# Designing an antibody Fv against the RQC P-site tRNA stabilizing factor

The target was the RQC P-site tRNA stabilizing factor, or possibly one domain of it. Its site combined strands and a neighbouring helical region, with hydrophobic side chains lying among charged ones.

Target sequence: MRLDKFLKVSRLIKRRTLAKEVCDGGGVEVNRRPAKASTEVKPGDVLTLKLGNRWQTVEVLATPEHIAANQARETYRVLAEGQAENPEK

Starting Fv: VH: QVQLVQSGAEVRKPGASTKVSCKASGYTLDSGNMHWVRQAPGQGLEWMGIIINIAGAPTYAQKLQGRVTMTRDTSTSTVYMELSSLRSEDTAVYYCAREAHDEETKMAFIQYWGQGTLVTVSS VL: QSVLTQPSSVSGTPGQRVTISCSGSSSNIGAGSVNWYQQLPGTAPKLLIYGNKNKPSGVPDRFSGSKSGTSASLAISGLQSEDEADYYCAADPGPPQFDVFGGGTKLTVL

Computed backbone of the complex, before any changes:
């Protein structure tokens, strides 16, 4: 599944156009590598989201084509989160 | 509040199978994944596997791969763990355990535990 | 059996502060978060700490958690006799597994 679609389906980012902007701005890594909106995502992949001054690492559990809003958070599992970027930045 | 009620204790011979049930009662299962964790007498907790609720697809601990099957019946809000080719070291209390998550941090964690099911494997 | 190492036992007297350590690796504690569970004799485990330091409702303030690098710690201040139990750390080791437990620590209140 495309990364931008997964971010929308999972509700990690509400709008697909915003998901594309975040990916193109370097705000998402897949398996610790910078990713594009078109990057393929599958169960077991680890995503790092950088949204403002916060970051969050999630593990992809499922990539359904369609999911109800109340089940969207079941598509991933949060592994870690933090604040403040790398001190060198 | 989620309540998880497990089936009763079992005694099995080596080489047999056991199937433990875990029913959510007094509350609906609408989200969260279900884990199975076992504890041999006098020993620590051992993670066995997880059912991903939306996929119904299980992932098992590597050491149990090939002997364990975890299934879900959504119509009865019940999950099952079946362990085959039983050995004496499989004697344990078997727990089902359900994930919850923090709405602010989105962190997932095991919060709700069944009462446990003792499975004794003896010859 | 566990890749998370805990001391087998810890003891203290009422009112003291005790700590229980949990040592892991870069692939589990270092890459994720640590949860802590209390198990009273003959009962199912109960969640004390999630996400390294967060407490669910109803967990007393005297319980606290922390993480540094590949290690985590559970601290119990103002130790009470009802704190006598087994304590387990847990972490997500990453794919293909979703959780792993430490070996457990028996806390004795003298």

All structures and binding outcomes here were predicted by computation, and none was measured. Numbering is sequential along each chain. Binder residues carry the prefix VH or VL, and unprefixed residues belong to the target.

At the start, VH Glu99 and VL Asp92 formed salt bridges with Arg77, while VL Phe98 lay against Glu59, Leu61 and Arg77. VH Ile54 nestled among Ala62, Ile67, Gln71, Glu74 and Thr75. A script made each variant from the best design so far, called the parent.

## VH Ser31 to Arg and VH Ile52 to Val

In this variant, interaction with the target was predicted to be essentially unaffected, and the parent stayed. In CDR-H1, serine had grazed Arg73 and Glu74, whereas arginine found no steady partner. In CDR-H2, the smaller valine preserved the contact with Leu61.

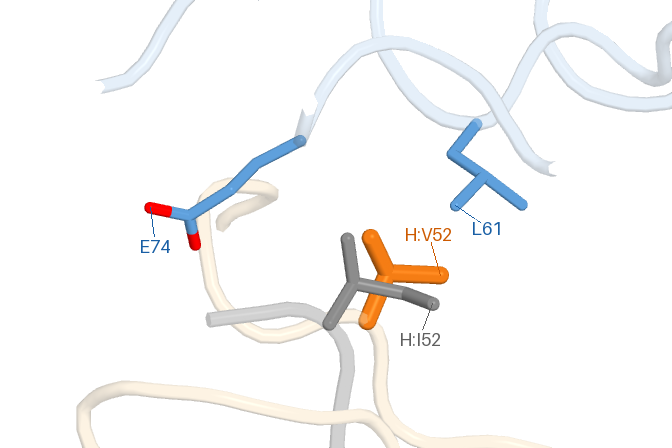
VH Ile52 to Val near target Leu61 and Glu74, with the old side chain gray, the new one orange and the target blue. Throughout, dashed lines are the polar contacts of just the one model drawn; the text goes by what most predictions agree on, which may be fewer bonds.

## VL Ala31 to Ile

This replacement strengthened predicted binding and was carried forward. The CDR-L1 alanine had only brushed Arg32 and Ala80, but isoleucine rested against Arg32, probably using the hydrocarbon part of that long side chain. Elsewhere, a backbone hydrogen bond formed between VH Ala108 and Val78, while one between VL Ser33 and Leu79 disappeared.

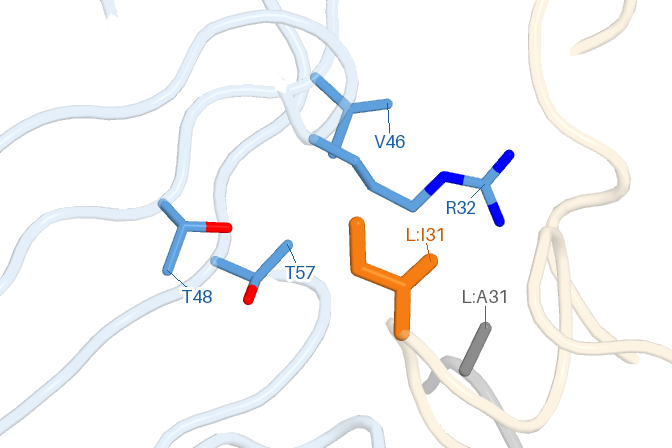
VL Ala31 to Ile, with target Arg32, Val46, Thr48 and Thr57.

## VH Met107 to Leu and VL Gly32 to Pro

The pair was a predicted gain for binding, and the variant became the parent. In CDR-H3, methionine had spanned Val78, Leu79 and Ala80, whereas leucine engaged only Val78. Proline, like glycine, skimmed Leu79 and Ala80, and may have stiffened CDR-L1. New backbone hydrogen bonds joined VH Gly32 to Glu74 and VH Thr105 to Gln56. Neither replacement could be credited alone.

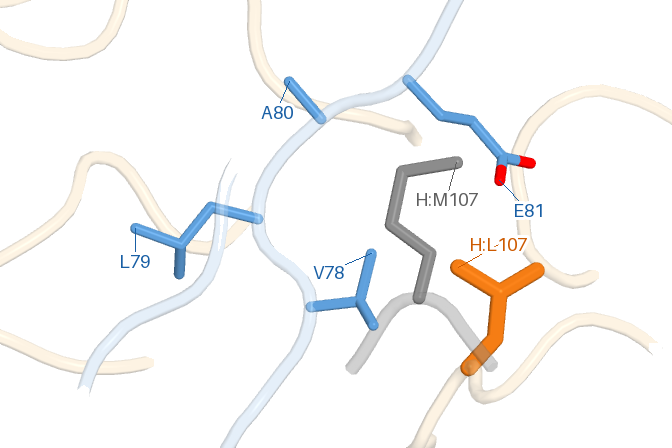
VH Met107 to Leu, with target Val78, Leu79, Ala80 and Glu81.

## VH His101 to Lys and VH Lys106 to Leu

Modelled binding strength seemed far lower than for the parent, which was kept. Within CDR-H3, histidine's packing against Arg73 gave way to a hydrogen bond from lysine to that residue's backbone. VH Lys106 had leaned on Tyr76, but leucine met Arg73 and Val78 instead. Positive charge near Arg73 or the lost tyrosine contact could have contributed.

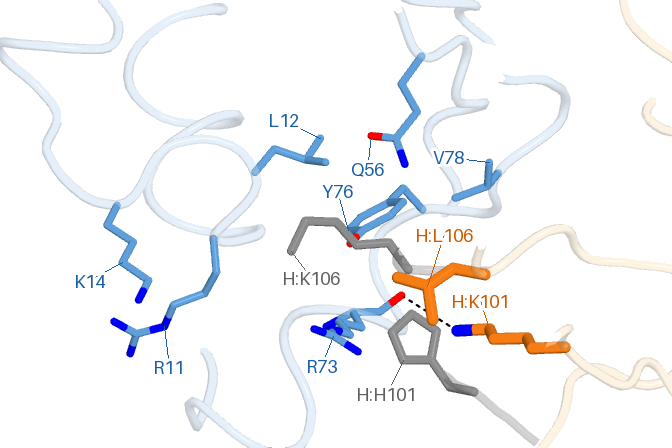
VH His101 to Lys and VH Lys106 to Leu, with target residues including Arg73, Tyr76 and Val78.

## VH His101 to Trp and VL Phe98 to Ile

Interaction was predicted to be strongly disfavoured, and both replacements were dropped. Tryptophan kept histidine's contact with Arg73 and added Tyr76. In CDR-L3, however, isoleucine reached only Arg77, where phenylalanine had also covered Glu59 and Leu61. Losing that broad ring was a plausible cause, although the bulky tryptophan may have shared the blame.

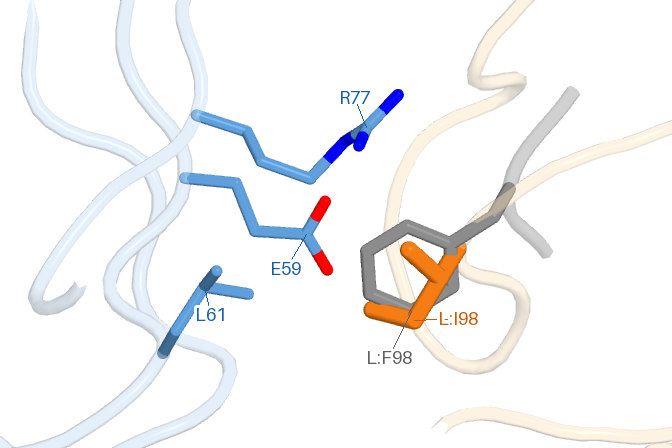
VL Phe98 to Ile, with target Glu59, Leu61 and Arg77.

## VH Ile52 to Leu

This replacement left computed binding about as it was, and it was not adopted. Both isomers made hydrophobic contact with Leu61, although the variant lost the hydrogen bond between VH Gly32 and Glu74.

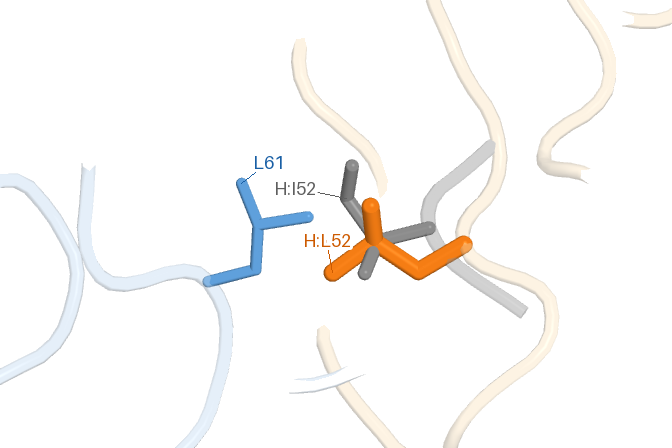
VH Ile52 to Leu beside target Leu61.

## VH Ser31 to Tyr and VL Pro95 to Thr

Together these were a large predicted loss for binding, so the parent remained. Tyrosine gave up serine's light touch on Arg73 and Glu74 and found no lasting contact. The CDR-L3 proline had sat against Val46 and Glu59, whereas threonine merely grazed Leu79. Proline may have supplied both packing and loop shape, but its role was not isolated.

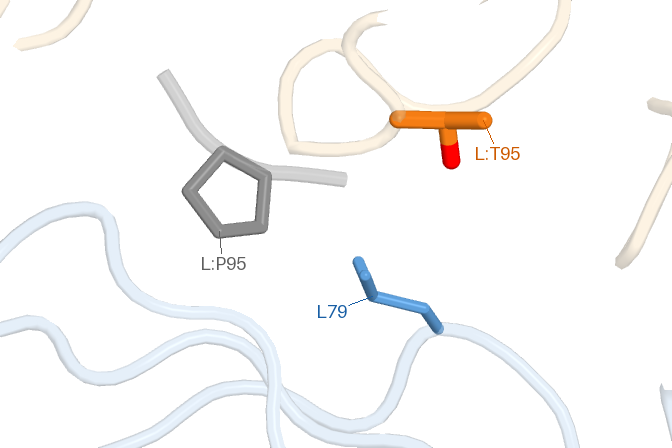
VL Pro95 to Thr near target Leu79, with the old binder laid onto the new pose.

## VL Asp92 to Glu

Predicted affinity was far lower than for the parent, and the variant was discarded. In CDR-L3, glutamate retained the Arg77 salt bridge and Leu79 packing, and even escaped aspartate's closeness to the like-charged Glu59. These local contacts did not explain the loss. The extra methylene may have disturbed the wider fit, since VH lost hydrogen bonds to Glu74 and Gln56.

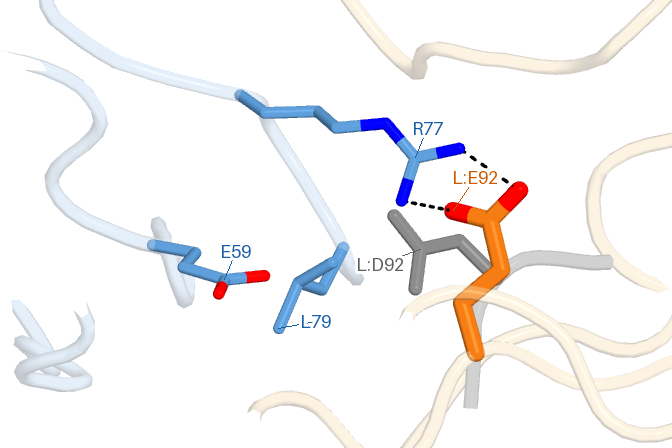
VL Asp92 to Glu, with target Glu59, Arg77 and Leu79.

## VL Pro32 to Trp

With tryptophan here, interaction was expected to be heavily disfavoured, so proline stayed. Proline had hardly met Leu79 and Ala80, while tryptophan pressed against Val46, Thr57 and Leu79. Yet VL Asn28 lost its hydrogen bond to Arg32, and VH Lys106 left Tyr76. The large ring apparently gained local contact at the expense of the fit elsewhere.

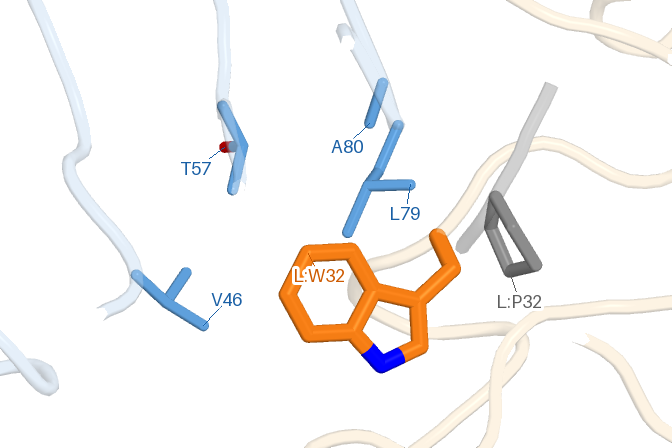
VL Pro32 to Trp, with target Val46, Thr57, Leu79 and Ala80.

## VH Ala108 to Ser and VL Gly30 to Lys

These replacements strengthened modelled binding, and both entered the parent. The CDR-H3 serine, like alanine, scarcely reached Arg77. In CDR-L1, glycine had brushed Arg32, whereas lysine lay along Lys89 and made a backbone hydrogen bond to Glu88. VL Ile31 also gained a backbone bond to Glu88. Engaging the target's C-terminal tail probably helped, though the serine's share was unknown.

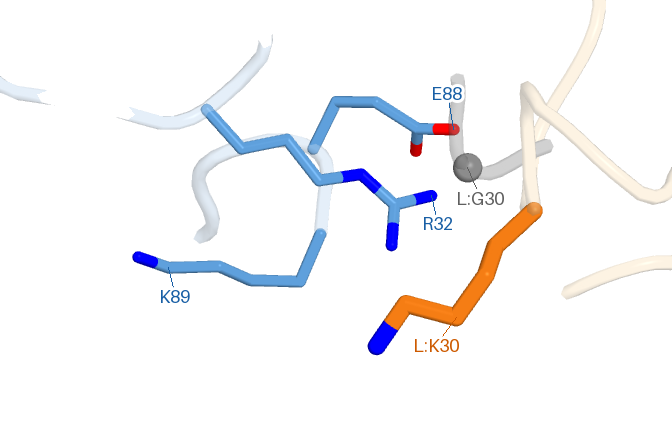
VL Gly30 to Lys, with target Arg32, Glu88 and Lys89.

## VH Ala55 to Leu and VL Pro93 to Asp

This combination was a large computed loss for binding and was set aside. The CDR-H2 alanine had lightly touched Leu61, and the CDR-L3 proline had no stable target contact. The variant could not be placed reliably on the target, so its contacts and the cause remained uncertain.

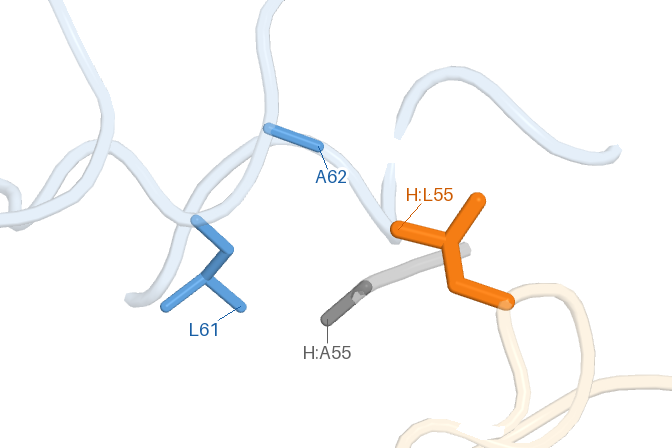
VH Ala55 to Leu near target Leu61 and Ala62, with the variant laid onto the parent's pose.

## VH Glu99 to Tyr and VH Ser108 to Gly

Computed binding seemed much weaker than for the parent, which was retained. Glutamate had both packed against Arg77 and paired with its charge, while serine had grazed it. Neither new CDR-H3 residue held a steady contact. The missing salt bridge was the likeliest explanation, although glycine may also have loosened the loop.

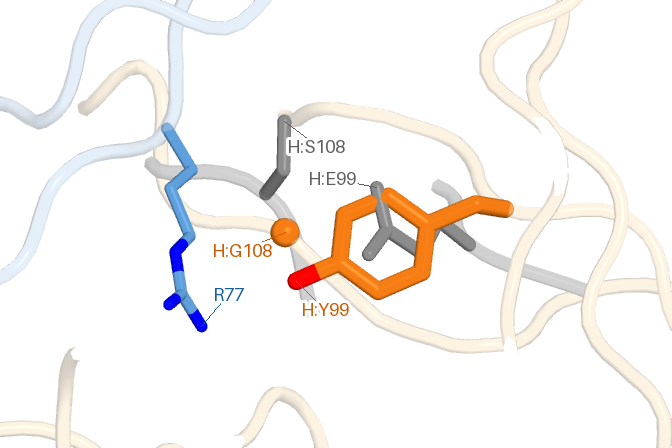
VH Glu99 to Tyr and VH Ser108 to Gly, with target Arg77.

## VH Asn33 to His and VH Ile52 to Leu

In this variant, interaction was predicted to be disfavoured, and the parent stood. The CDR-H1 asparagine had just reached Leu61, whereas histidine lay against Leu61 and Glu74 and bonded to the latter's backbone. Leucine kept isoleucine's contact with Leu61. Losses elsewhere may have outweighed the additions, including hydrogen bonds from VH Ser31 to Arg73 and VH Thr105 to Gln56.

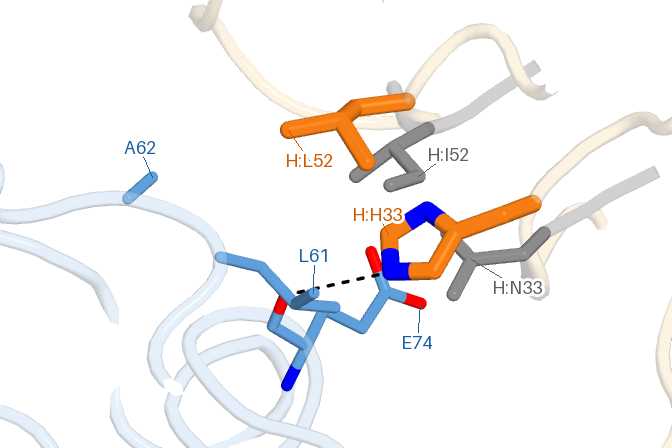
VH Asn33 to His and VH Ile52 to Leu, with target Leu61, Ala62 and Glu74.

## VH Asn33 to His and VH His101 to Arg

The pair weakened predicted binding and was not kept. VH His33 again engaged Leu61 and Glu74 more closely than asparagine had. VH His101 had rested on Arg73 and Tyr76. Arginine left Tyr76 and formed a salt bridge with Glu74, but brought its positive charge against Arg73. That repulsion may have contributed to a shift in the binder's pose.

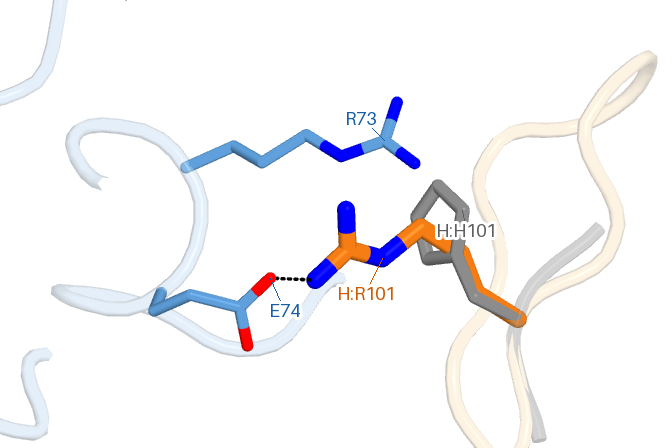
VH His101 to Arg near target Arg73 and Glu74, with the old binder laid onto the new pose.

## VH Ile52 to Leu in a different parent

This time the replacement was a predicted loss for binding, so isoleucine stayed. Packing against Leu61 dwindled to a faint touch, and VH Ser31 lost its backbone bond to Arg73. The same replacement had earlier been neutral, suggesting that its effect depended on the surrounding interface.

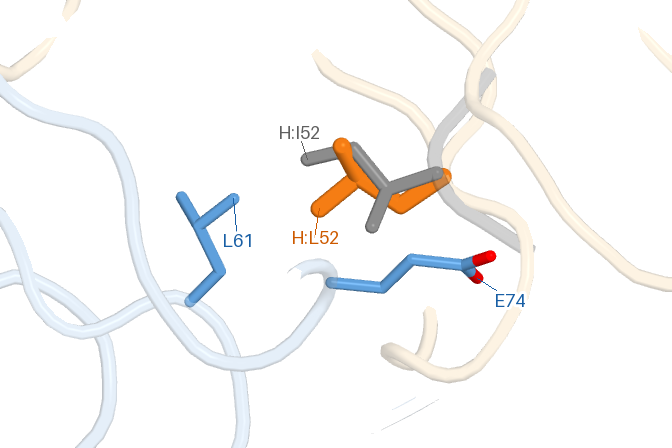
VH Ile52 to Leu, with target Leu61 and Glu74.

## VH Ile52 to Leu and VH His101 to Arg

Modelled affinity fell far below the parent's, and the variant was rejected. Leucine maintained contact with Leu61. Arginine again traded histidine's Tyr76 contact for a Glu74 salt bridge while crowding the like-charged Arg73. The pose shifted and VH Ile54 left Ala62, so the new ion pair apparently could not repay the disruption.

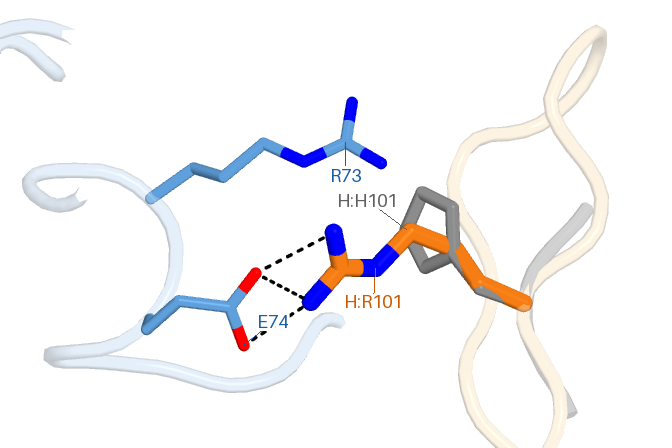
VH His101 to Arg beside target Arg73 and Glu74, with the old binder superimposed on the new pose.

## The final design

The best design carried VH Met107 to Leu, VH Ala108 to Ser, VL Gly30 to Lys, VL Ala31 to Ile and VL Gly32 to Pro. Its predicted binding was far better than at the start, and its interface was modelled with confidence.

Final Fv: VH: QVQLVQSGAEVRKPGASTKVSCKASGYTLDSGNMHWVRQAPGQGLEWMGIIINIAGAPTYAQKLQGRVTMTRDTSTSTVYMELSSLRSEDTAVYYCAREAHDEETKLSFIQYWGQGTLVTVSS VL: QSVLTQPSSVSGTPGQRVTISCSGSSSNIKIPSVNWYQQLPGTAPKLLIYGNKNKPSGVPDRFSGSKSGTSASLAISGLQSEDEADYYCAADPGPPQFDVFGGGTKLTVL

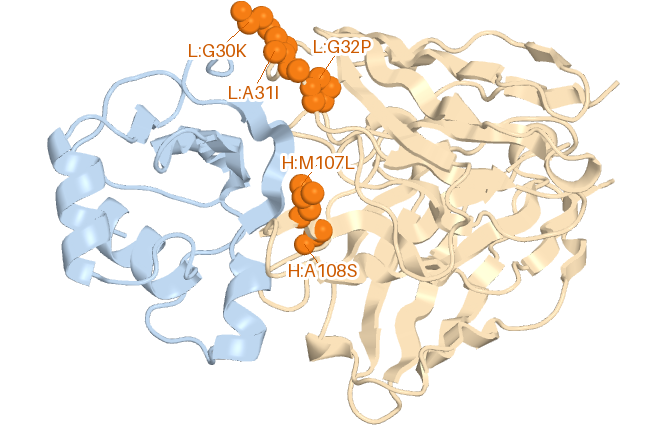
The final complex, with the target pale blue, the binder pale orange and side chains differing from the start as orange spheres.

## What this target wanted from a binder

The predictions favoured acidic side chains around Arg77, supplied by VH Glu99, VL Asp92 and VL Asp99. Length mattered too, since aspartate did much better than glutamate at VL position 92.

Around this centre they favoured hydrophobic packing: the aromatic VL Phe98 across Glu59, Leu61 and Arg77, VL Pro95 against Val46, and branched side chains at VH Ile52, VH Ile54 and VH Leu107 against Leu61, Ile67 and Val78, respectively. VH His101 suited the surface of Arg73 and Tyr76. In CDR-L1, the preferred combination had VL Lys30 and VL Ile31 reaching the tail, followed by the compact VL Pro32.

The predictions argued against tryptophan at VL position 32 and against added positive charge beside Arg73. Variants replacing VH Glu99, VH His101, VL Pro93, VL Pro95 or VL Phe98 all fared worse, though each carried a second replacement. Extra local contacts tended not to help when established ones were lost elsewhere.